Scientist: Let's start from the two sequences. The target is the small subunit of 3-isopropylmalate dehydratase from Gammaproteobacteria, an enzyme of leucine biosynthesis.
Target: MTDNNKSNFDLLSACILASDDIDTDAIIPQTELVTTTKKGLGEGLFARWRFNEKRQPNHDFPLNHPTNKSAKVLITGRNFGCGSSREHAVWALKDAGIDVVLAMSFGEIFYRNAVRNSLLPGVINEATYKCLQLSAQQESNHLKIFLDLDAKKLHWQRLGQLGIEQLKMADFKIENGDLERVVKCQDDIDQTLMYSDQIDNFKYAYLSSNPWLNVVAN
The binder is a 94-residue minibinder made of helices.
Starting binder: SQELLDIFDEITEKFQARIFIEELFSELGLTDEDKEELSRIRRRGQEILDEVDRRQEEGNEDLEDLIEEYEEVFEEYEEALEEALRRARERRRR

Here is the predicted structure of the unmutated complex.
Amino acid sequence: MTDNNKSNFDLLSACILASDDIDTDAIIPQTELVTTTKKGLGEGLFARWRFNEKRQPNHDFPLNHPTNKSAKVLITGRNFGCGSSREHAVWALKDAGIDVVLAMSFGEIFYRNAVRNSLLPGVINEATYKCLQLSAQQESNHLKIFLDLDAKKLHWQRLGQLGIEQLKMADFKIENGDLERVVKCQDDIDQTLMYSDQIDNFKYAYLSSNPWLNVVAN
Amino acid sequence: SQELLDIFDEITEKFQARIFIEELFSELGLTDEDKEELSRIRRRGQEILDEVDRRQEEGNEDLEDLIEEYEEVFEEYEEALEEALRRARERRRR
């Protein structure tokens, strides 16, 4: 954590897993529930894809790439979290540091479990999904994004561009009640402490409504 | 070297986060003069990044002077943005 309390707007690290129908067993295999109890569920996240049969890393899997090691946002296709109900899938994502999943759709029970466990399940349309993939194409499926929770928008810009006209923007969807539950569970984390009061109360109120935006910066 | 390039990337990410703040609040009270000043500073930052690219293409790994200059440009942008937002807030409180 840097001493940048006065700079509370940082970009979130995002990793794209370009697949549909990622089920709960893919997210956290049942065999990992027994073998990872001492080290937490994040060690088993996506284990069948992250490791070969000899438990060696598959270096082509996006989350194994060094640029994605600290990803806070996962971007995926349709039906994320489908299959059998398993709250451990949400716990594994959270233990690995994932706080947001942006997907074209979610399994219904996974969605409810995500909201209950402060994992933000945002729905993006197909055009947005493809635009994110294109933007990350030469960056090992990695992006830096900003989430505007009040407007329900995401923003991103390719690294090395400082022109404001080069910002990209898209909508994500989440029911207001669900968003409130996700944000309320994170109220007391307070890692999103505000800038100096000299900047303005409007900016302070905005950051108070989006407390998790500072987790990536820190 | 790669360590120096990582520093440029780190500063750029902070810069881009502030550019997003500029966009967010541009309709909430930034004047045309504020936006023009901020745009000039952003262009100076882009010129430094372009020079880094040129030196890399030429095989010149001496980048320390550009890091110092880039940090100064970022600080100037951040200060100008904070001041512009402060003025916008004061205008709205009336």
């Amino acid at each position: 954590m840097t001493d940048n309390n006065k700079s509370n707007f940082d970009l979130l690290s995002a990793c794209i897993l370009a697949s549909d129908d990622i089920d709960t067993d893919a997210i956290i295999p049942q065999t990992e529930l027994v073998t990872t109890t001492k080290k937490g569920l994040g060690e088993g996240l996506f284990a069948r894809w992250r490791f070969n049969e000899k438990r060696q890393p598959n270096h082509d899997f996006p989350l194994n790439h060094p640029t994605n090691k600290s990803a806070k946002v996962l971007i995926t296709g349709r039906n994320f979290g489908c299959g059998s109900s398993r709250e451990h899938a949400v716990w594994a994502l959270k233990d690995a540091g994932i706080d947001v999943v942006l997907a074209m759709s979610f399994g219904e029970i996974f969605y409810r479990n995500a909201v209950r466990n402060s994992l933000l399940p945002g729905v993006i349309n197909e055009a947005t999904y493809k635009c994110l993939q294109l933007s990350a194409q030469q960056e090992s499926n990695h992006l830096k994004i900003f989430l505007d929770l009040d407007a329900k928008k995401l923003h991103w810009q390719r690294l090395g561009q400082l022109g404001i006209e080069q910002l990209k923007m898209a909508d994500f969807k989440i029911e207001n009640g669900d968003l409130e539950r996700v944000v309320k569970c994170q109220d007391d984390i307070d890692q999103t402490l505000m800038y100096s009061d000299q900047i303005d109360n409007f900016k302070y109120a905005y950051l108070s409504s989006n407390p998790w935006l500072n987790v990536v910066a820190n | 070297s790669q360590e120096l390039l990582d520093i440029f990337d780190e500063i750029t990410e902070k810069f881009q986060a502030r550019i997003f703040i500029e966009e967010l609040f541009s309709e909430l009270g930034l004047t045309d003069e504020d936006k023009e000043e901020l745009s000039r500073i952003r262009r100076r930052g882009q010129e430094i990044l372009d020079e880094v690219d040129r030196r890399q293409e030429e095989g010149n790994e001496d980048l320390e002077d550009l890091i110092e200059e880039y940090e100064e440009v970022f600080e100037e942008y951040e200060e100008a943005l904070e001041e512009a937002l402060r003025r916008a807030r004061e205008r709205r409180r009336r």
Where does it sit on the target?

Colleague: Mostly on the target's 157–167 loop region, a largely nonpolar stretch with L159, L162, I164 and L167. Around it lie strand residues H142, K144, F146 and H155, the loop residues F9 and L11, and a helical patch with F202, Y206 and W212. The binder's helix 1 does most of the touching, while helices 2 and 3 add contacts around L162 and the helical patch. Keep in mind that every pose and every outcome here comes from a structure prediction model; no assay has measured any of it.

Scientist: Take the mutant E13G/K14H first. Both changes are on helix 1. How does it fare?

Colleague: It is predicted to diminish binding, so the starting design stays the baseline. In the baseline, binder E13 lies against target K144 and forms a salt bridge with it, while K14 has no lasting contact. The mutant's predicted pose is not reliable enough to read new contacts from. One likely factor is that glycine has no side chain to offer K144, though K14H changes at the same time.

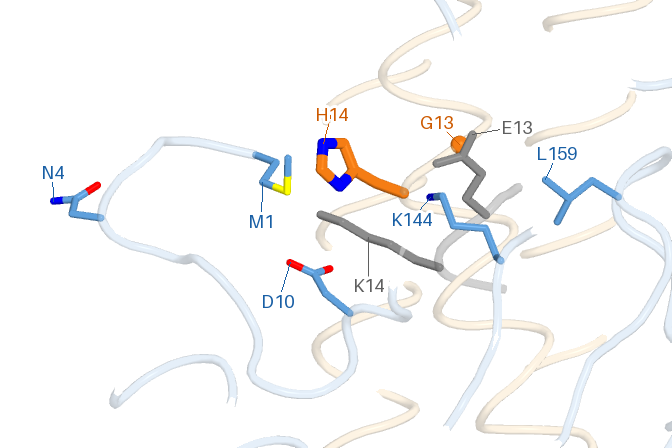
Close-up of E13G/K14H, with the old side chains in gray, the new ones in orange and target residues, including K144 and L159, in blue. The close-ups each come from a single predicted structure, whose polar contacts are dashed; only those that persist from model to model count as bonds in the text.

Scientist: Now F20L/L28A, also on helix 1. One change trims an aromatic residue, the other a leucine. What happens?

Colleague: Predicted affinity is higher, and this mutant becomes the baseline. Binder F20 touches target F146 and H155; L20 keeps both and adds F9 and L167 as the pose shifts. Perhaps the smaller nonpolar side chain suits this greasy pocket better. Position 28 has no lasting target contact before or after, so the contacts give L28A no clear role, but the two changes aren't separated.

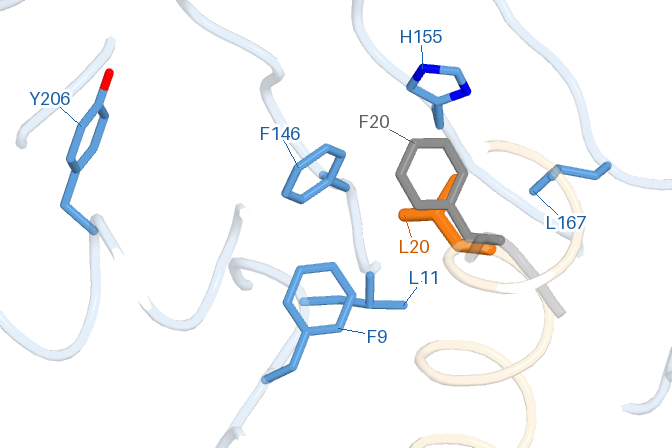
Close-up of F20L, with target residues F9, F146, H155 and L167 among those drawn.

Scientist: With L20 and A28 in place, consider D9S/E78S. That puts serine at the start of helix 1 and on helix 3. Does it matter?

Colleague: Hardly: predicted affinity is about the same, and the baseline stands. Binder D9 rests on target L159, and S9 only grazes it, probably because serine is smaller. Residue 78 has no lasting contact in either version. The pose also shifts, and binder A17 loses its contact with target F9. The contacts don't show what offsets these losses.

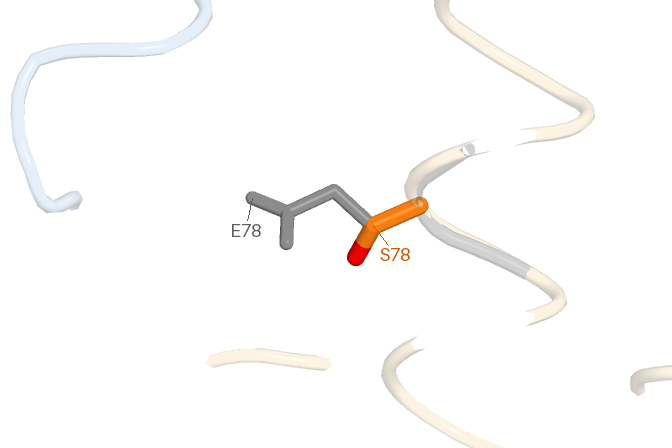
Close-up of E78S, with the old binder laid onto the new pose and no target residue near enough to be drawn.

Scientist: What about D9N/L20F? It removes the charge at 9 and puts phenylalanine back at 20.

Colleague: This one is expected to reduce affinity, so L20 and D9 both stay. N9 still touches target L159, as D9 does. F20 keeps F146 and H155 but loses the contacts L20 makes with F9 and L167. That fits the idea that the bulkier ring suits the pocket less well, although D9N may contribute too.

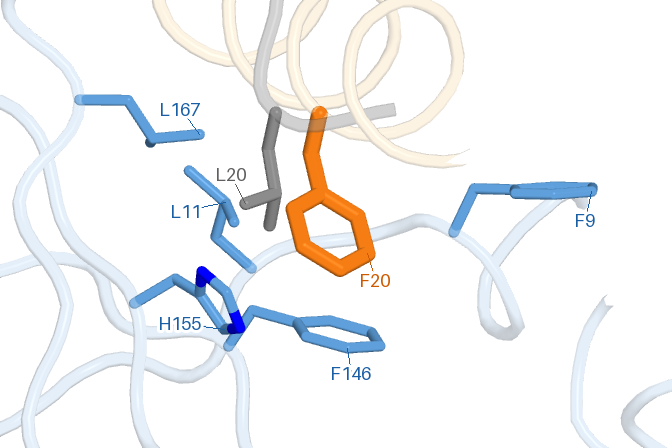
Close-up of L20F, with target residues F9, L11, F146, H155 and L167 drawn.

Scientist: Next, E13D/E22Q. One change keeps the charge on a shorter side chain; the other keeps the size and drops the charge.

Colleague: The mutant is predicted to destabilize the complex badly, and the baseline is unchanged. There, binder E13 pairs with target K144, and E22 lies against I164. No dependable pose comes out for the mutant, so its contacts can't be compared. Aspartate's shorter reach toward K144 may be part of the problem, but E22Q could be as well.

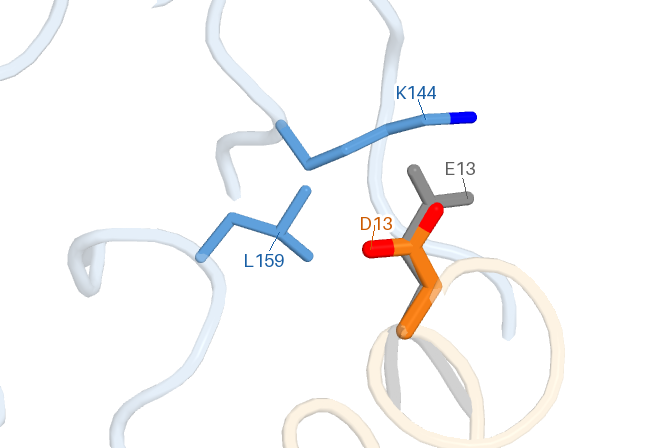
Close-up of E13D, laid onto the earlier design's pose, with target residues K144 and L159 drawn.

Scientist: And E13K/R42V? That reverses the charge at 13 and swaps an arginine on helix 2 for a small nonpolar residue.

Colleague: A large loss again: it is expected to hurt binding severely, and neither change is kept. Binder E13 has its salt bridge to target K144, and R42 touches I164. The model doesn't settle on a trustworthy placement for the mutant. Lysine facing lysine would put like charges together, a plausible cause, but R42V can't be cleared.

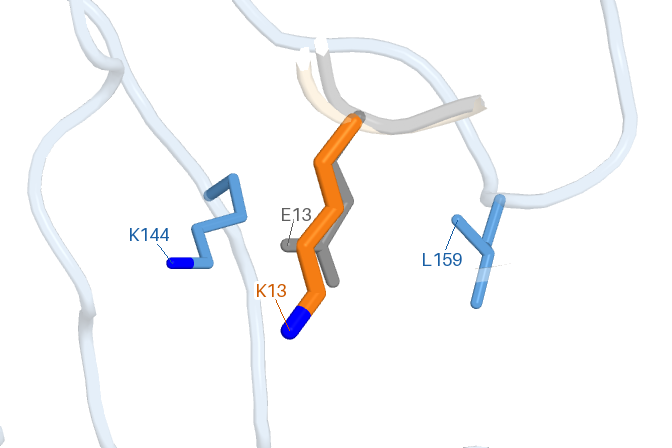
Close-up of E13K, laid onto the earlier design's pose, with target residues K144 and L159 drawn.

Scientist: Then E13N/L20M, which makes 13 neutral and gives 20 a longer, more flexible side chain.

Colleague: Predicted affinity is lower, and the baseline holds. N13 still touches target K144 but without the salt bridge. M20 keeps F146, H155 and L167, gains L11 and W156, and loses F9 in a shifted pose. So new contacts at 20 don't rescue the mutant. The small, uncharged N13 may simply hold K144 less well, but the two effects can't be split.

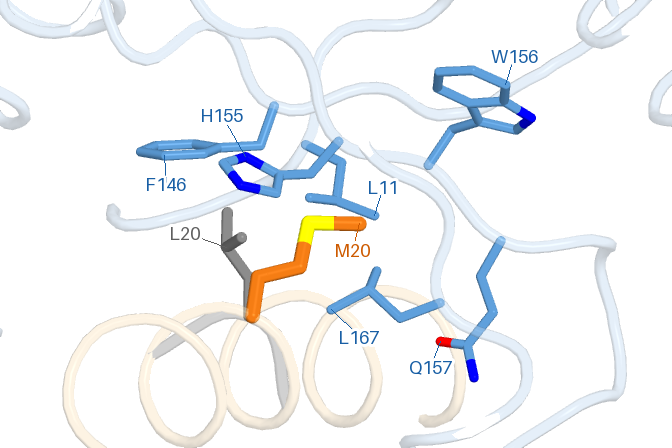
Close-up of L20M, with the old binder laid onto the new pose and target residues L11, F146, H155, W156 and L167 among those drawn.

Scientist: How about Q16L/Q56L, two polar residues turned into leucine on helices 1 and 2?

Colleague: It is predicted to diminish binding, so both glutamines remain. The side chain of binder Q16 hydrogen-bonds to the target backbone at R158 and Q161 and also touches Q157. L16 keeps Q157 and gains L11, but leucine can't make those hydrogen bonds, which probably costs something. The pose shifts too: L20 loses L167, I21 loses F9 and Y70 loses L162. Residue 56 has no lasting contact either way.

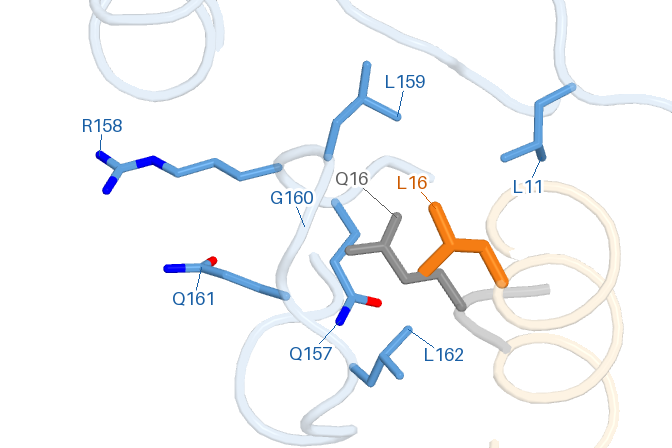
Close-up of Q16L, with target residues L11, Q157, R158 and Q161 among those drawn.

Scientist: Consider E13W/F25M. A large aromatic replaces the acid at 13, and a flexible side chain replaces the ring at 25.

Colleague: This mutant is predicted to boost binding and becomes the new baseline. The salt bridge from E13 is gone, but W13 lies across target H142, K144 and L159. Its broad aromatic surface plausibly makes up for the lost charge pair. At 25, the contact between F25 and target W212 disappears, and M25 has no lasting one in its place. The pose shifts, and the gain belongs to the pair, not demonstrably to W13 alone.

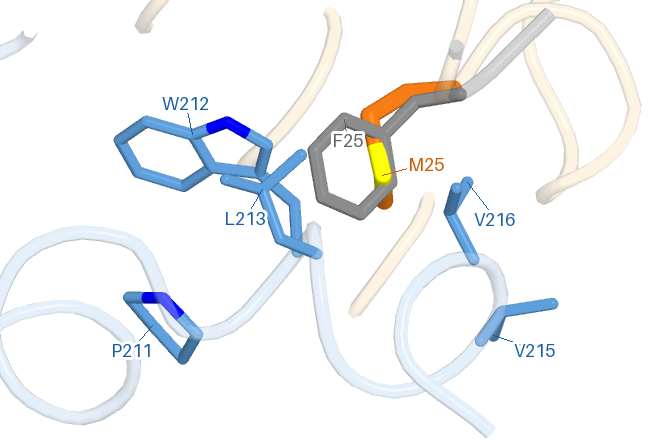
Close-up of F25M, with target residues W212 and L213 among those drawn.

Scientist: On that baseline, what does G45L/R89S do? It adds bulk on helix 2 and removes a charged side chain on helix 3.

Colleague: It is expected to reduce affinity sharply, so G45 and R89 stay. Binder G45 only just reaches target L162, and R89 has no lasting contact in this baseline. The mutant gives no reliable pose. Leucine at 45 might crowd the closely placed L162, but the contacts alone don't explain so large a drop.

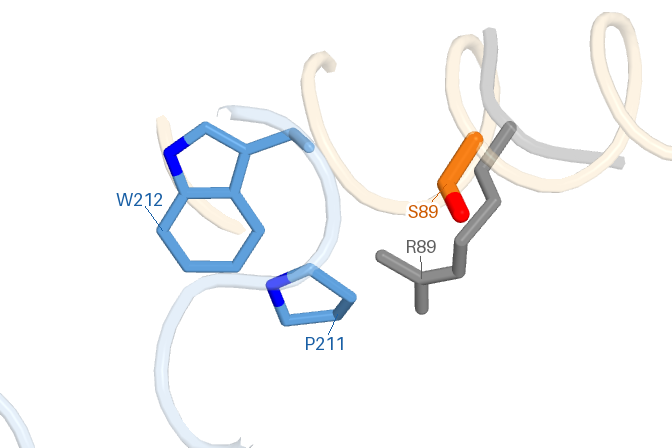
Close-up of R89S, laid onto the earlier design's pose, with target residues P211 and W212 drawn.

Scientist: Back to helix 1 with Q16S/A17L: a shorter polar residue beside a larger nonpolar one.

Colleague: The complex is predicted to be strongly destabilized, and the baseline carries on. It has Q16 hydrogen-bonding to the target backbone at R158 and Q161, with A17 against L11. No convincing pose emerges for the mutant. Serine is probably too short to replace glutamine's reach, while the extra bulk of A17L is another possible cause.

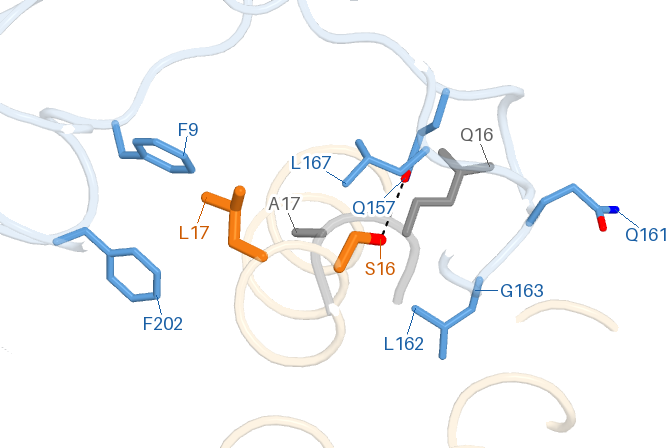
Close-up of Q16S/A17L, with target residues F9, Q157, Q161 and L162 among those drawn.

Scientist: What of M25I/L49K, with a new nonpolar residue on helix 1 and a charge on helix 2?

Colleague: Predicted affinity is far lower, so M25 and L49 are retained. Binder L49 sits on target G160 and L162, whereas M25 has no lasting contact here. The mutant's pose can't be trusted. Placing lysine's charge against nonpolar L162 is a likely penalty, though M25I is not ruled out.

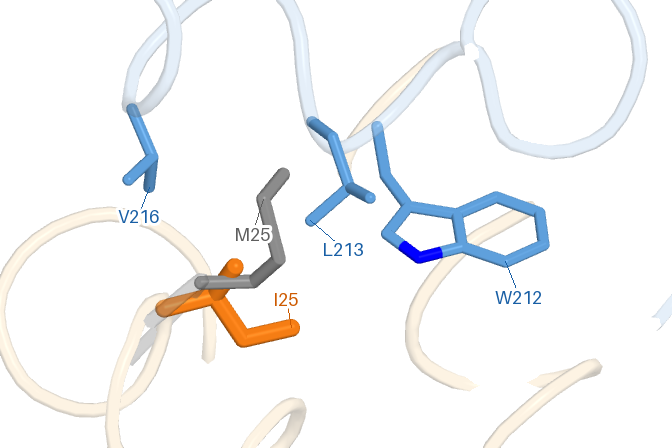
Close-up of M25I, laid onto the earlier design's pose, with target residues W212, L213 and V216 drawn.

Scientist: And Q16N/E23V? Position 16 keeps its amide on a shorter side chain, and 23 goes from charged to nonpolar.

Colleague: It is expected to hurt binding greatly, and the baseline stays put. N16 still touches target Q157 but loses the hydrogen bonds to the backbone at R158 and Q161, perhaps because it is shorter. V23 holds on to I164 and L167, just as E23 does. The pose shifts, and binder Y70 loses L162. The contacts point more toward 16 than 23, without proving it.

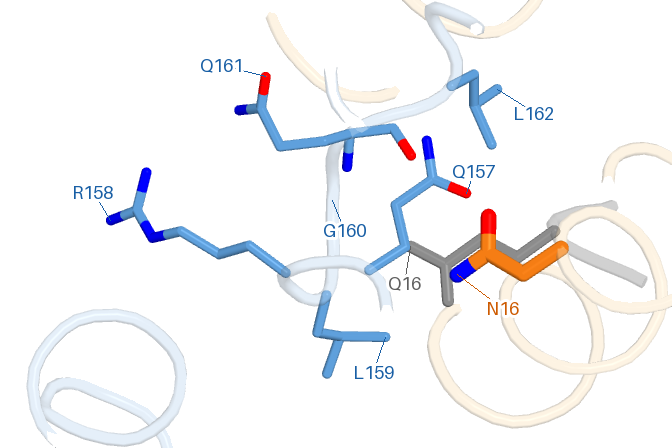
Close-up of Q16N, with target residues Q157, R158 and Q161 among those drawn.

Scientist: Now E22P/R42Y, a proline within helix 1 and an aromatic on helix 2.

Colleague: A severe loss is predicted, and both original residues are kept. Binder E22 and R42 each touch target I164 in the baseline; the mutant has no dependable pose to compare. Proline tends to disrupt a helix, which would disturb the binder's main contact surface. R42Y may add to the harm.

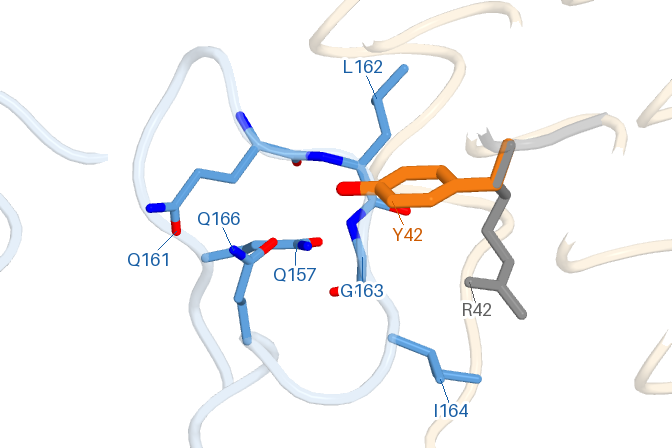
Close-up of R42Y, laid onto the earlier design's pose, with target residues L162 and I164 among those drawn.

Scientist: Then E23Y/S39E: an aromatic at 23 on helix 1, and a new acid on helix 2.

Colleague: It is predicted to stabilize the complex, and it replaces the baseline. Y23 touches target I164 and L167, the same residues as E23, but its ring offers more nonpolar surface, which may help. In the shifted pose, binder L20 and I21 both gain F202. Residue 39 has no lasting contact before or after, though its share in the gain isn't tested separately.

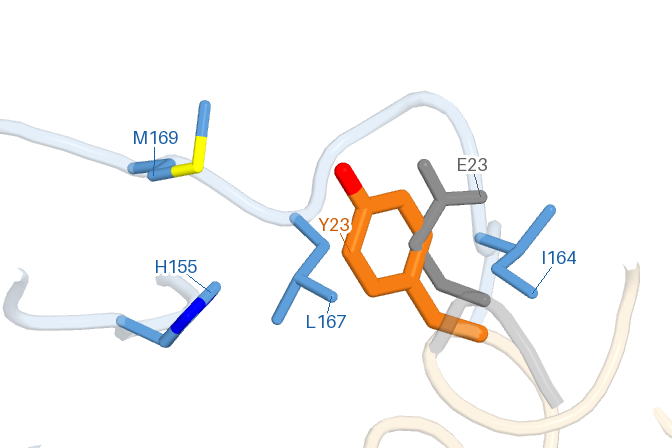
Close-up of E23Y, with target residues H155, I164, L167 and M169 drawn.

Scientist: So which design comes out on top overall?

Colleague: This last baseline, with F20L, L28A, E13W, F25M, E23Y and S39E together. Its predicted affinity is far higher than the starting design's, and its modelled interface is confident.
Final binder: SQELLDIFDEITWKFQARILIEYLMSEAGLTDEDKEELERIRRRGQEILDEVDRRQEEGNEDLEDLIEEYEEVFEEYEEALEEALRRARERRRR

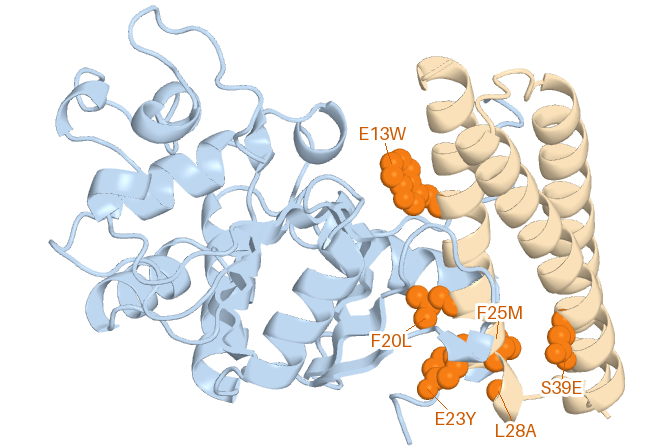
The whole final complex, with the target in pale blue, the binder in pale orange and the side chains that differ from the start as orange spheres.

Scientist: What does this target want from a binder, then?

Colleague: The predictions favor a helix 1 that is mostly nonpolar toward the target, with a few well-placed polar groups. At 13, a broad aromatic over H142, K144 and L159 is favored; glycine, aspartate, lysine and asparagine all appear in weaker mutants. At 20, leucine is favored over phenylalanine and methionine in the pocket lined by F146, H155, L167 and F202. At 23, tyrosine against I164 and L167 looks good, while valine's result is clouded by Q16N.

Position 16 asks for a side chain that reaches the target backbone at R158 and Q161. Glutamine does; mutants with leucine, serine or asparagine there all do worse. On helix 2, L49 covers G160 and L162, and Q46 hydrogen-bonds to the backbone at those same residues. Near the helical patch, M25 touches Y206 and L213 in the final model, and R89 and R92 reach W212.

What the predictions disfavor is a positive charge at 13 or 49, proline at 22, and added bulk at 17 or 45. Those cautions, like the gains, come from paired changes, so each remains a likely lesson, not an isolated one.